The binder covered a strand near the C-terminus of small ribosomal subunit protein bS6 from Chloroflexota, along with a neighboring helix and loop. All structures and binding effects here came from computer prediction, not from experiments.

Target sequence: MRNYELTVIVSPEVEEEALEGAIDKVKQFVAAGGGQVTNVDIWGRRRLAYPIRKHLEGYYAVIQAQISQEALPELERNLKLSEDVIRYLLVRLDA

Starting binder: GLKVSAEFESNGYRIYLEYEDGTIHIRVAPLGSKREVEARSGYDPLEDDYLQVLITLAKKRPVIIDIRLDVTEEDEDSDNARLTAKILDANQ

The two are predicted to dock like this:
Amino acid sequence: MRNYELTVIVSPEVEEEALEGAIDKVKQFVAAGGGQVTNVDIWGRRRLAYPIRKHLEGYYAVIQAQISQEALPELERNLKLSEDVIRYLLVRLDA
Amino acid sequence: GLKVSAEFESNGYRIYLEYEDGTIHIRVAPLGSKREVEARSGYDPLEDDYLQVLITLAKKRPVIIDIRLDVTEEDEDSDNARLTAKILDANQ
């Protein structure tokens, strides 16, 4: 298990009332690989530094989690297949 | 599967990139620093023009890494793929 910061950007086409559900699915992807989410920080709607799939804005959420290195490929597969997540970034926090 | 790696220096940073199976692996550090940040993100060269990621180094120095993987035909030969990257000013 290693500490990761998982930032996701959720499509601005997702309605505000559905945002928490979209983030819950991301948490479920982490849990399905045996990982543990330790914190979720929803930043809300933000202007993107550059367009992503022609969107100029997106909903940012920053998730702290413990994830095994062996679970990363399946987690990334689920994130890539999600229609709601337009970008993810996994940053390893352990030095 | 296609696997490509490259190393760059841009705007005072060293950047190591490795692409494999729709994932870009990123290692970035200021030049002369032993502190390296490792990150991973998705990239589909058939659908994405480029990948831009925002990485905070040392908690106070966010950088945008503009990454592009050019694949001309298919992923049969790594010689037909090229990784490029540069550091952009996050405050533009």

In the starting model, the binder's fourth strand paired with the target strand spanning Arg87 to Arg92. The target's helix presented Leu72, Glu76 and Lys80, and its loop presented Tyr50.

## Design 1: Phe8Val

Binder Phe8, in the first strand, had no steady target contact. The modeled complex suggested that Phe8Val tightened binding, and it became the running best. Valine made no contact either, but binder Ser41 and Gln52 gained backbone hydrogen bonds to target Tyr88 and Tyr50, respectively. Valine favors strands and may have settled the sheet.

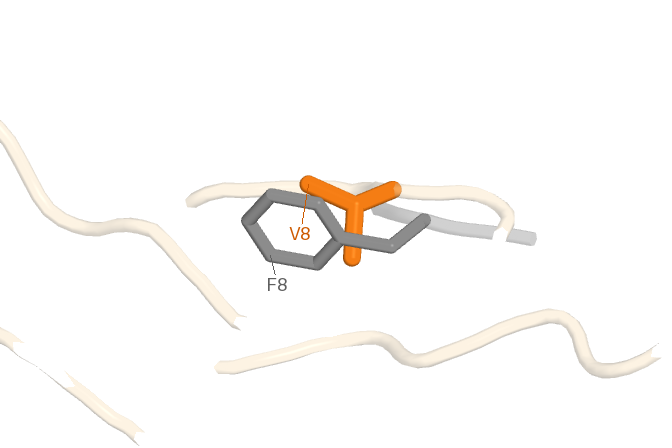
Phe8Val, with the old side chain gray and the new one orange; target residues, blue in close-ups, are too distant to appear. The close-ups each come from a single predicted structure, whose polar contacts are dashed; a bond that most other predictions lack is treated as absent in the text.

## Design 2: Glu38Asp

Binder Glu38 lay against target Arg92, forming a salt bridge and a backbone hydrogen bond. Computed binding for Glu38Asp was essentially unaltered, so glutamate stayed. Aspartate kept these contacts, suggesting that either acid could reach the flexible arginine.

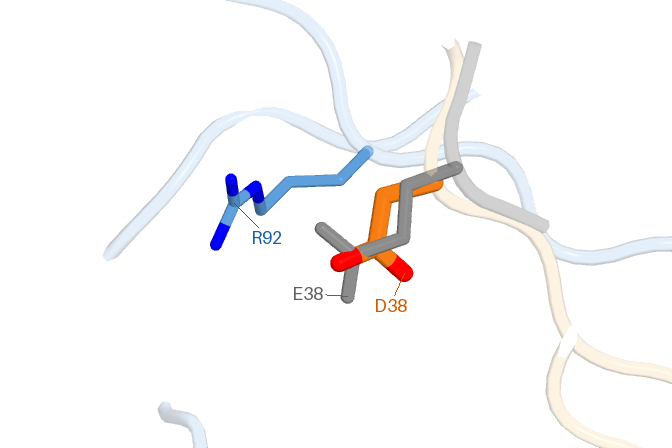
Glu38Asp beside target Arg92.

## Design 3: Gln52Ser

Binder Gln52, in the fifth strand, rested on target Tyr50 and made backbone hydrogen bonds to it and Arg87. Were the binder to take on Gln52Ser, the predicted result would be a loss of binding, so it was dropped. Serine kept those contacts, though binder Ser41 lost a bond to target Tyr88. The shorter side chain perhaps covered the ring less well.

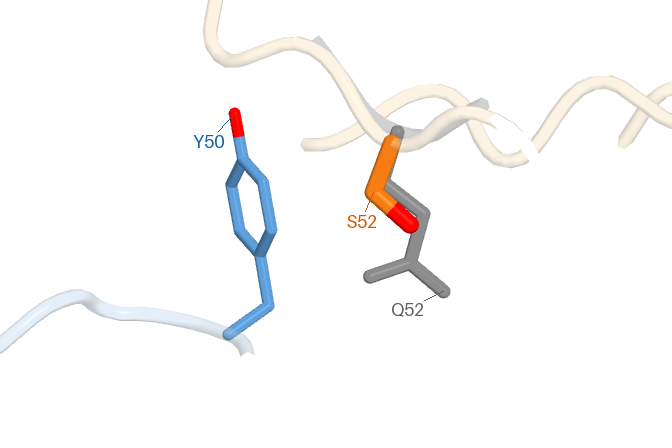
Gln52Ser beside target Tyr50.

## Design 4: Gln52Asp

This edit put an acid in place of the same glutamine beside target Tyr50. The model suggested that Gln52Asp loosened binding, and glutamine remained. Aspartate touched the ring but lost the backbone bond to that residue, and binder Glu38 and Ser41 also shed contacts. As with serine, reduced reach may have been the cost.

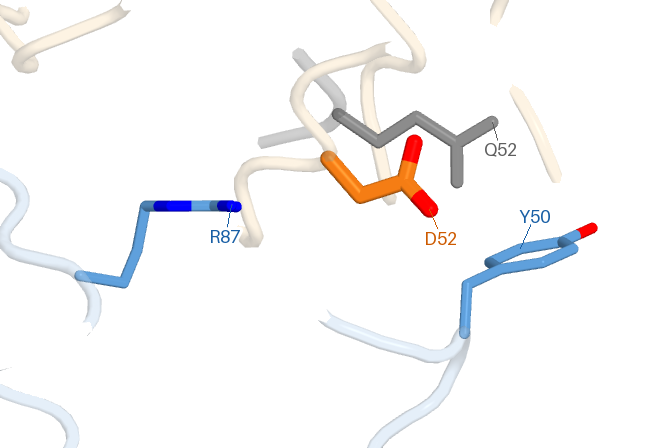
Gln52Asp with target Tyr50 and Arg87.

## Design 5: Ser41Ala + Tyr50Ile + Leu54Met

Binder Ser41 hydrogen-bonded to target Tyr88, the binder's own Tyr50 had no steady contact, and its Leu54 grazed target Leu89. Computed binding was tighter, and all three edits were carried forward.

Ala41 gave up the hydrogen bonds, and Met54 only brushed target Trp43 and Leu89. However, binder Ile50 now lay against target Tyr50, while binder Asp66 both touched that tyrosine and hydrogen-bonded to it. Enclosing it plausibly outweighed the losses, which included Gln52's backbone bonds, but no single edit could be credited.

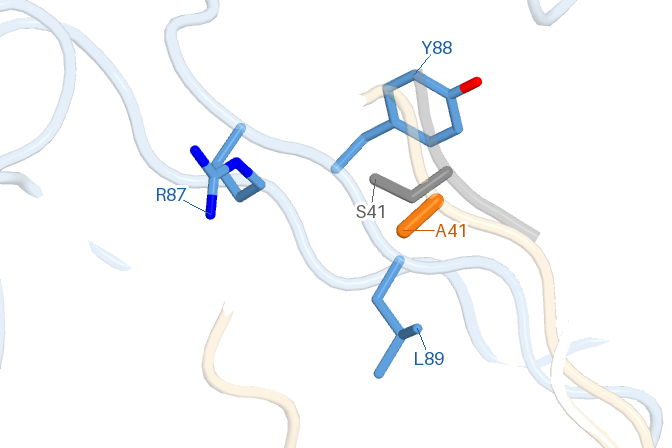
Ser41Ala with target Arg87, Tyr88 and Leu89.

## Design 6: Ile50Val

Binder Ile50 sat in a loop against target Tyr50. With Ile50Val, the expected result was no real change in binding, and isoleucine stayed. Valine still met the ring, so the extra carbon appeared dispensable.

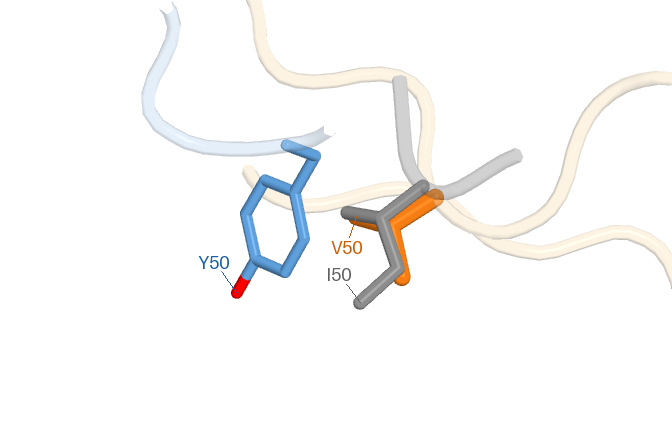
Ile50Val beside target Tyr50.

## Design 7: Asp21Glu + Ala39Leu

Binder Asp21 made a backbone hydrogen bond to target Lys80, and Ala39 nestled against target Val91. The modeled complex suggested that the pair loosened binding greatly, and both were discarded. Glu21 kept its bond and Leu39 reached target Leu89 as well as Val91, but binder Asp66 lost hold of target Tyr50. Leucine's bulk may have shifted the binder, although it was not tested alone.

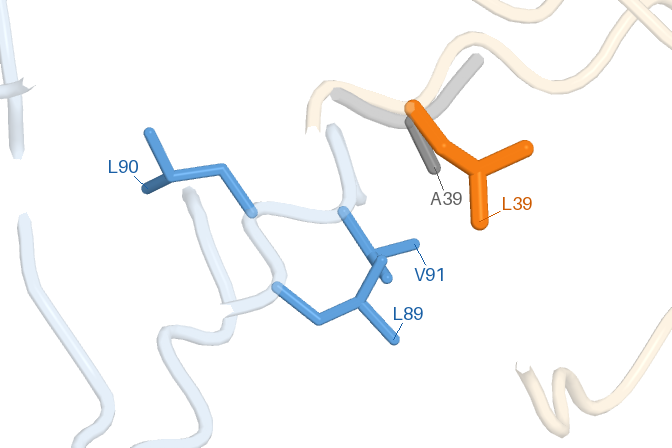
Ala39Leu with target Leu89, Leu90 and Val91.

## Design 8: Ala39Leu + Arg40Met + Leu51Val

Binder Ala39 touched target Val91, and Leu51 leaned on target Arg87. Binder Arg40 formed a salt bridge with target Glu76 and a backbone bond with Leu90. Computed binding for the trio was far weaker, and none was kept. The model could not place the binder reliably, so no new contacts could be read. Leu39 was again a suspect, though unproven.

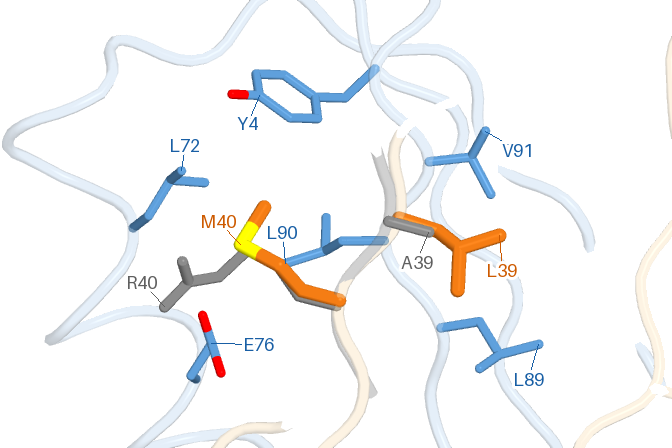
Arg40Met and Ala39Leu near target Leu72, Glu76, Leu89 and Val91.

## Design 9: Ser10Gln + Glu18Leu

Binder Ser10 and Glu18, in the first two strands, had no steady target contacts. Adopting both edits was predicted to improve binding, making this the running best. Neither new residue engaged the target, but binder Thr23 gained a hydrogen bond to target Glu76, and binder Glu38 settled back against Arg92. The effect was presumably indirect, through the binder's fold.

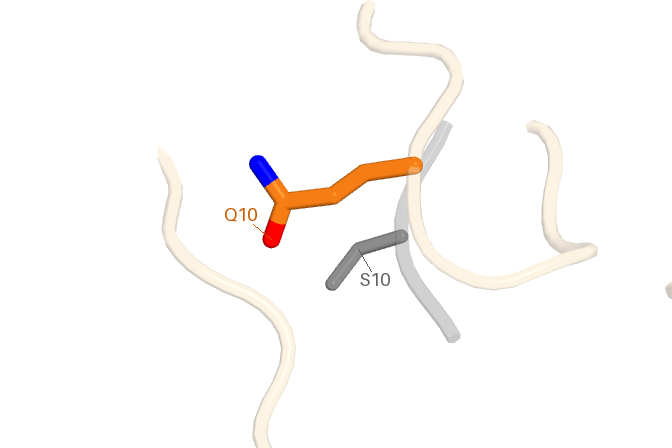
Ser10Gln, with no target residue close enough to show.

## Design 10: Arg40Leu + Leu51Met

Binder Arg40 touched target Leu72 besides bonding to Glu76 and Leu90, and Leu51 rested on target Arg87. The model suggested that these edits left binding about the same, and neither was adopted. Leu40 kept the backbone bond and lay against Glu76 and Leu90, Met51 still met Arg87, and binder Ile55 reached target Val91. Nonpolar contact may have compensated for the missing salt bridge.

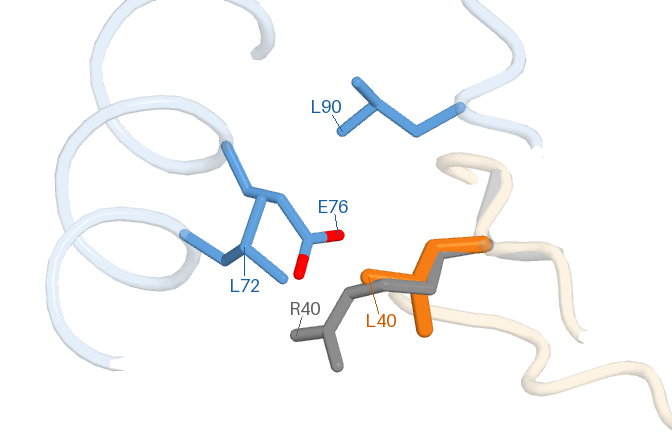
Arg40Leu with target Leu72, Glu76 and Leu90.

## Design 11: Ala41Ser + Ile50Gly + Met54Arg

Binder Ala41 skimmed target Tyr88 and Leu89, Ile50 touched target Tyr50, and Met54 grazed Leu89. Computed binding was roughly unaltered, so the running best stood. Ser41 hydrogen-bonded to the Tyr88 backbone and met Leu89, while Gly50 and Arg54 made only glancing contact. Gains along the strand possibly offset thinner coverage of target Tyr50.

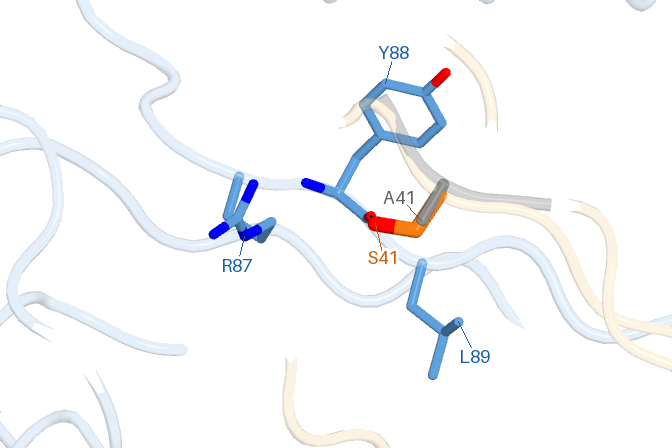
Ala41Ser with target Arg87, Tyr88 and Leu89.

## Design 12: Asp66Lys

Binder Asp66, in the sixth strand, touched and hydrogen-bonded to target Tyr50. Were the binder to take on Asp66Lys, binding would be expected to weaken, and the edit was rejected. Lysine found no steady contact, although binder Gln52 regained a backbone bond to the tyrosine. A carboxylate can accept a hydrogen bond from a tyrosine hydroxyl and a charged lysine cannot, which likely explained the loss.

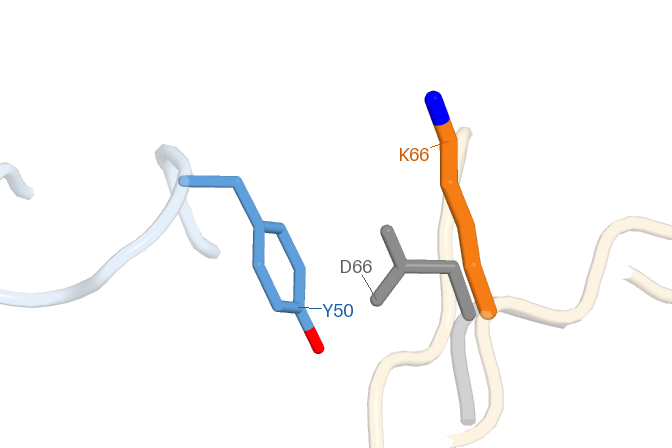
Asp66Lys near target Tyr50.

## Design 13: Arg40Met + Ile50Asn

Binder Arg40 contacted target Leu72, Glu76 and Leu90, while Ile50 covered target Tyr50. The modeled complex suggested much looser binding, and both edits were dropped. Met40 touched the same residues without the salt bridge, Asn50 hardly reached the tyrosine, and binder Asp66 let go of it. Earlier designs had tolerated losing Arg40 or Ile50, so weakening both sites together may have been the problem.

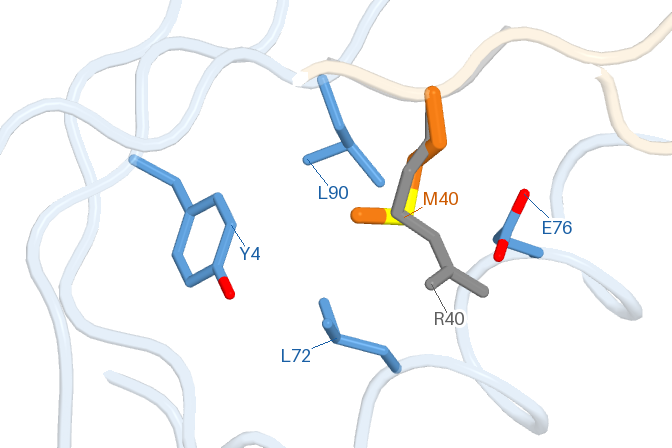
Arg40Met with target Tyr4, Leu72, Glu76 and Leu90.

## Design 14: Arg40Val + Gly42Met

Binder Arg40 bridged to target Glu76, and Gly42 made a backbone hydrogen bond to target Tyr88. Computed binding was weaker, and neither edit was retained. Val40 kept only the backbone bond to target Leu90. Met42 pressed against target Lys80, Arg87 and Tyr88 but lost glycine's bond, while binder Gly22 and Thr23 each lost a bond to the helix. Crowding at 42, shorter reach at 40, or both could have been responsible.

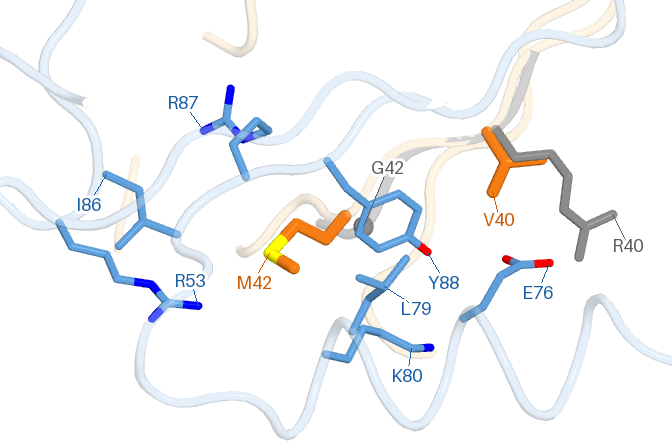
Arg40Val and Gly42Met near target Glu76, Lys80, Arg87 and Tyr88.

## Design 15: Gly22Ser

Binder Gly22, in a loop, made a backbone hydrogen bond to target Lys80. Introducing Gly22Ser was predicted to bring no appreciable change in binding, so glycine stayed. Serine preserved the bond, which needed no particular side chain, and the loss of binder Thr23's bond to target Glu76 apparently mattered little.

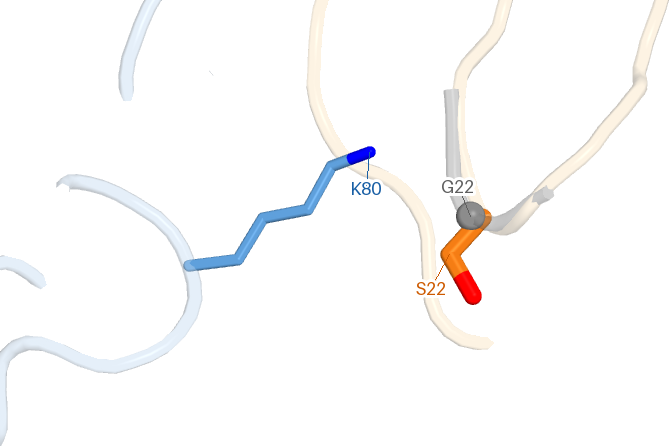
Gly22Ser beside target Lys80.

## Design 16: Leu88Phe

Binder Leu88, in the seventh strand, had no steady target contact in the running best. The model suggested that Leu88Phe tightened binding, and it was kept. Phenylalanine made no steady contact either, so the interface did not explain the gain.

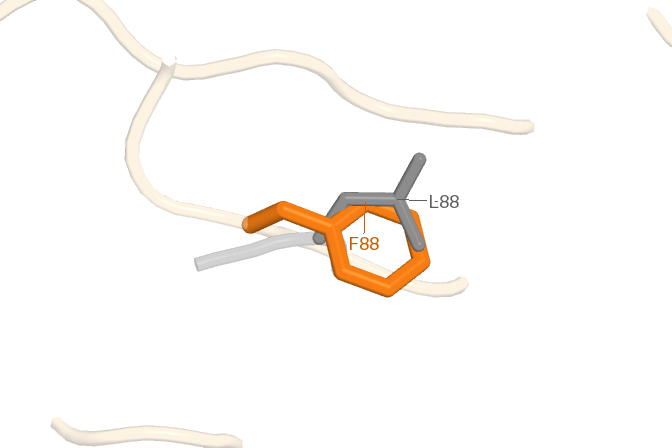
Leu88Phe, with no target residue near enough to draw.

## What the predictions favored

Design 16 was the best overall, with a confidently modeled interface and far better predicted binding than the start. It carried Phe8Val + Ser10Gln + Glu18Leu + Ser41Ala + Tyr50Ile + Leu54Met + Leu88Phe.

Final binder: GLKVSAEVEQNGYRIYLLYEDGTIHIRVAPLGSKREVEARAGYDPLEDDILQVMITLAKKRPVIIDIRLDVTEEDEDSDNARLTAKIFDANQ

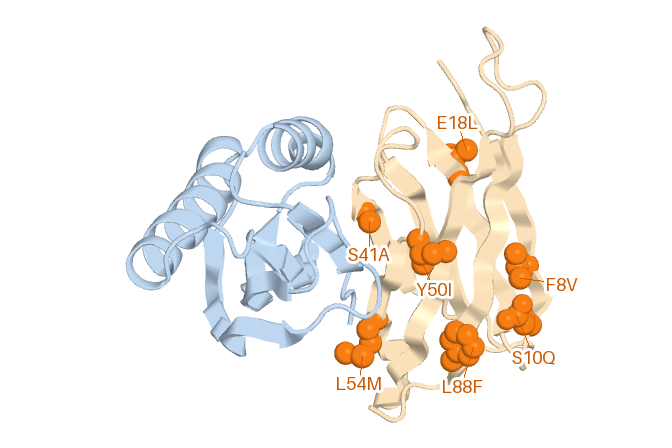
The final complex, with the target pale blue, the binder pale orange and changed side chains as orange spheres.

The predictions favored backbone bonding from binder positions 38, 40 and 42 to target Arg92, Leu90 and Tyr88. Either acid suited 38, and the best design kept small residues at 39 and 42. Arg40 complemented target Glu76, though leucine was tolerated alongside Met51. Binder residues 21 to 23 held target Lys80, Val53 and Ile55 covered target Leu89 and Val91, and Asp48 and Leu51 met target Arg87.

Around target Tyr50, the models preferred binder Asp66 and Gln52, with isoleucine or valine at 50. Edits away from the interface also helped predicted binding. The clearest things to avoid were lysine at 66 and serine or aspartate at 52. Leu39, Met40, Asn50 and the Val40 and Met42 pair also looked risky, but were seen only in combinations.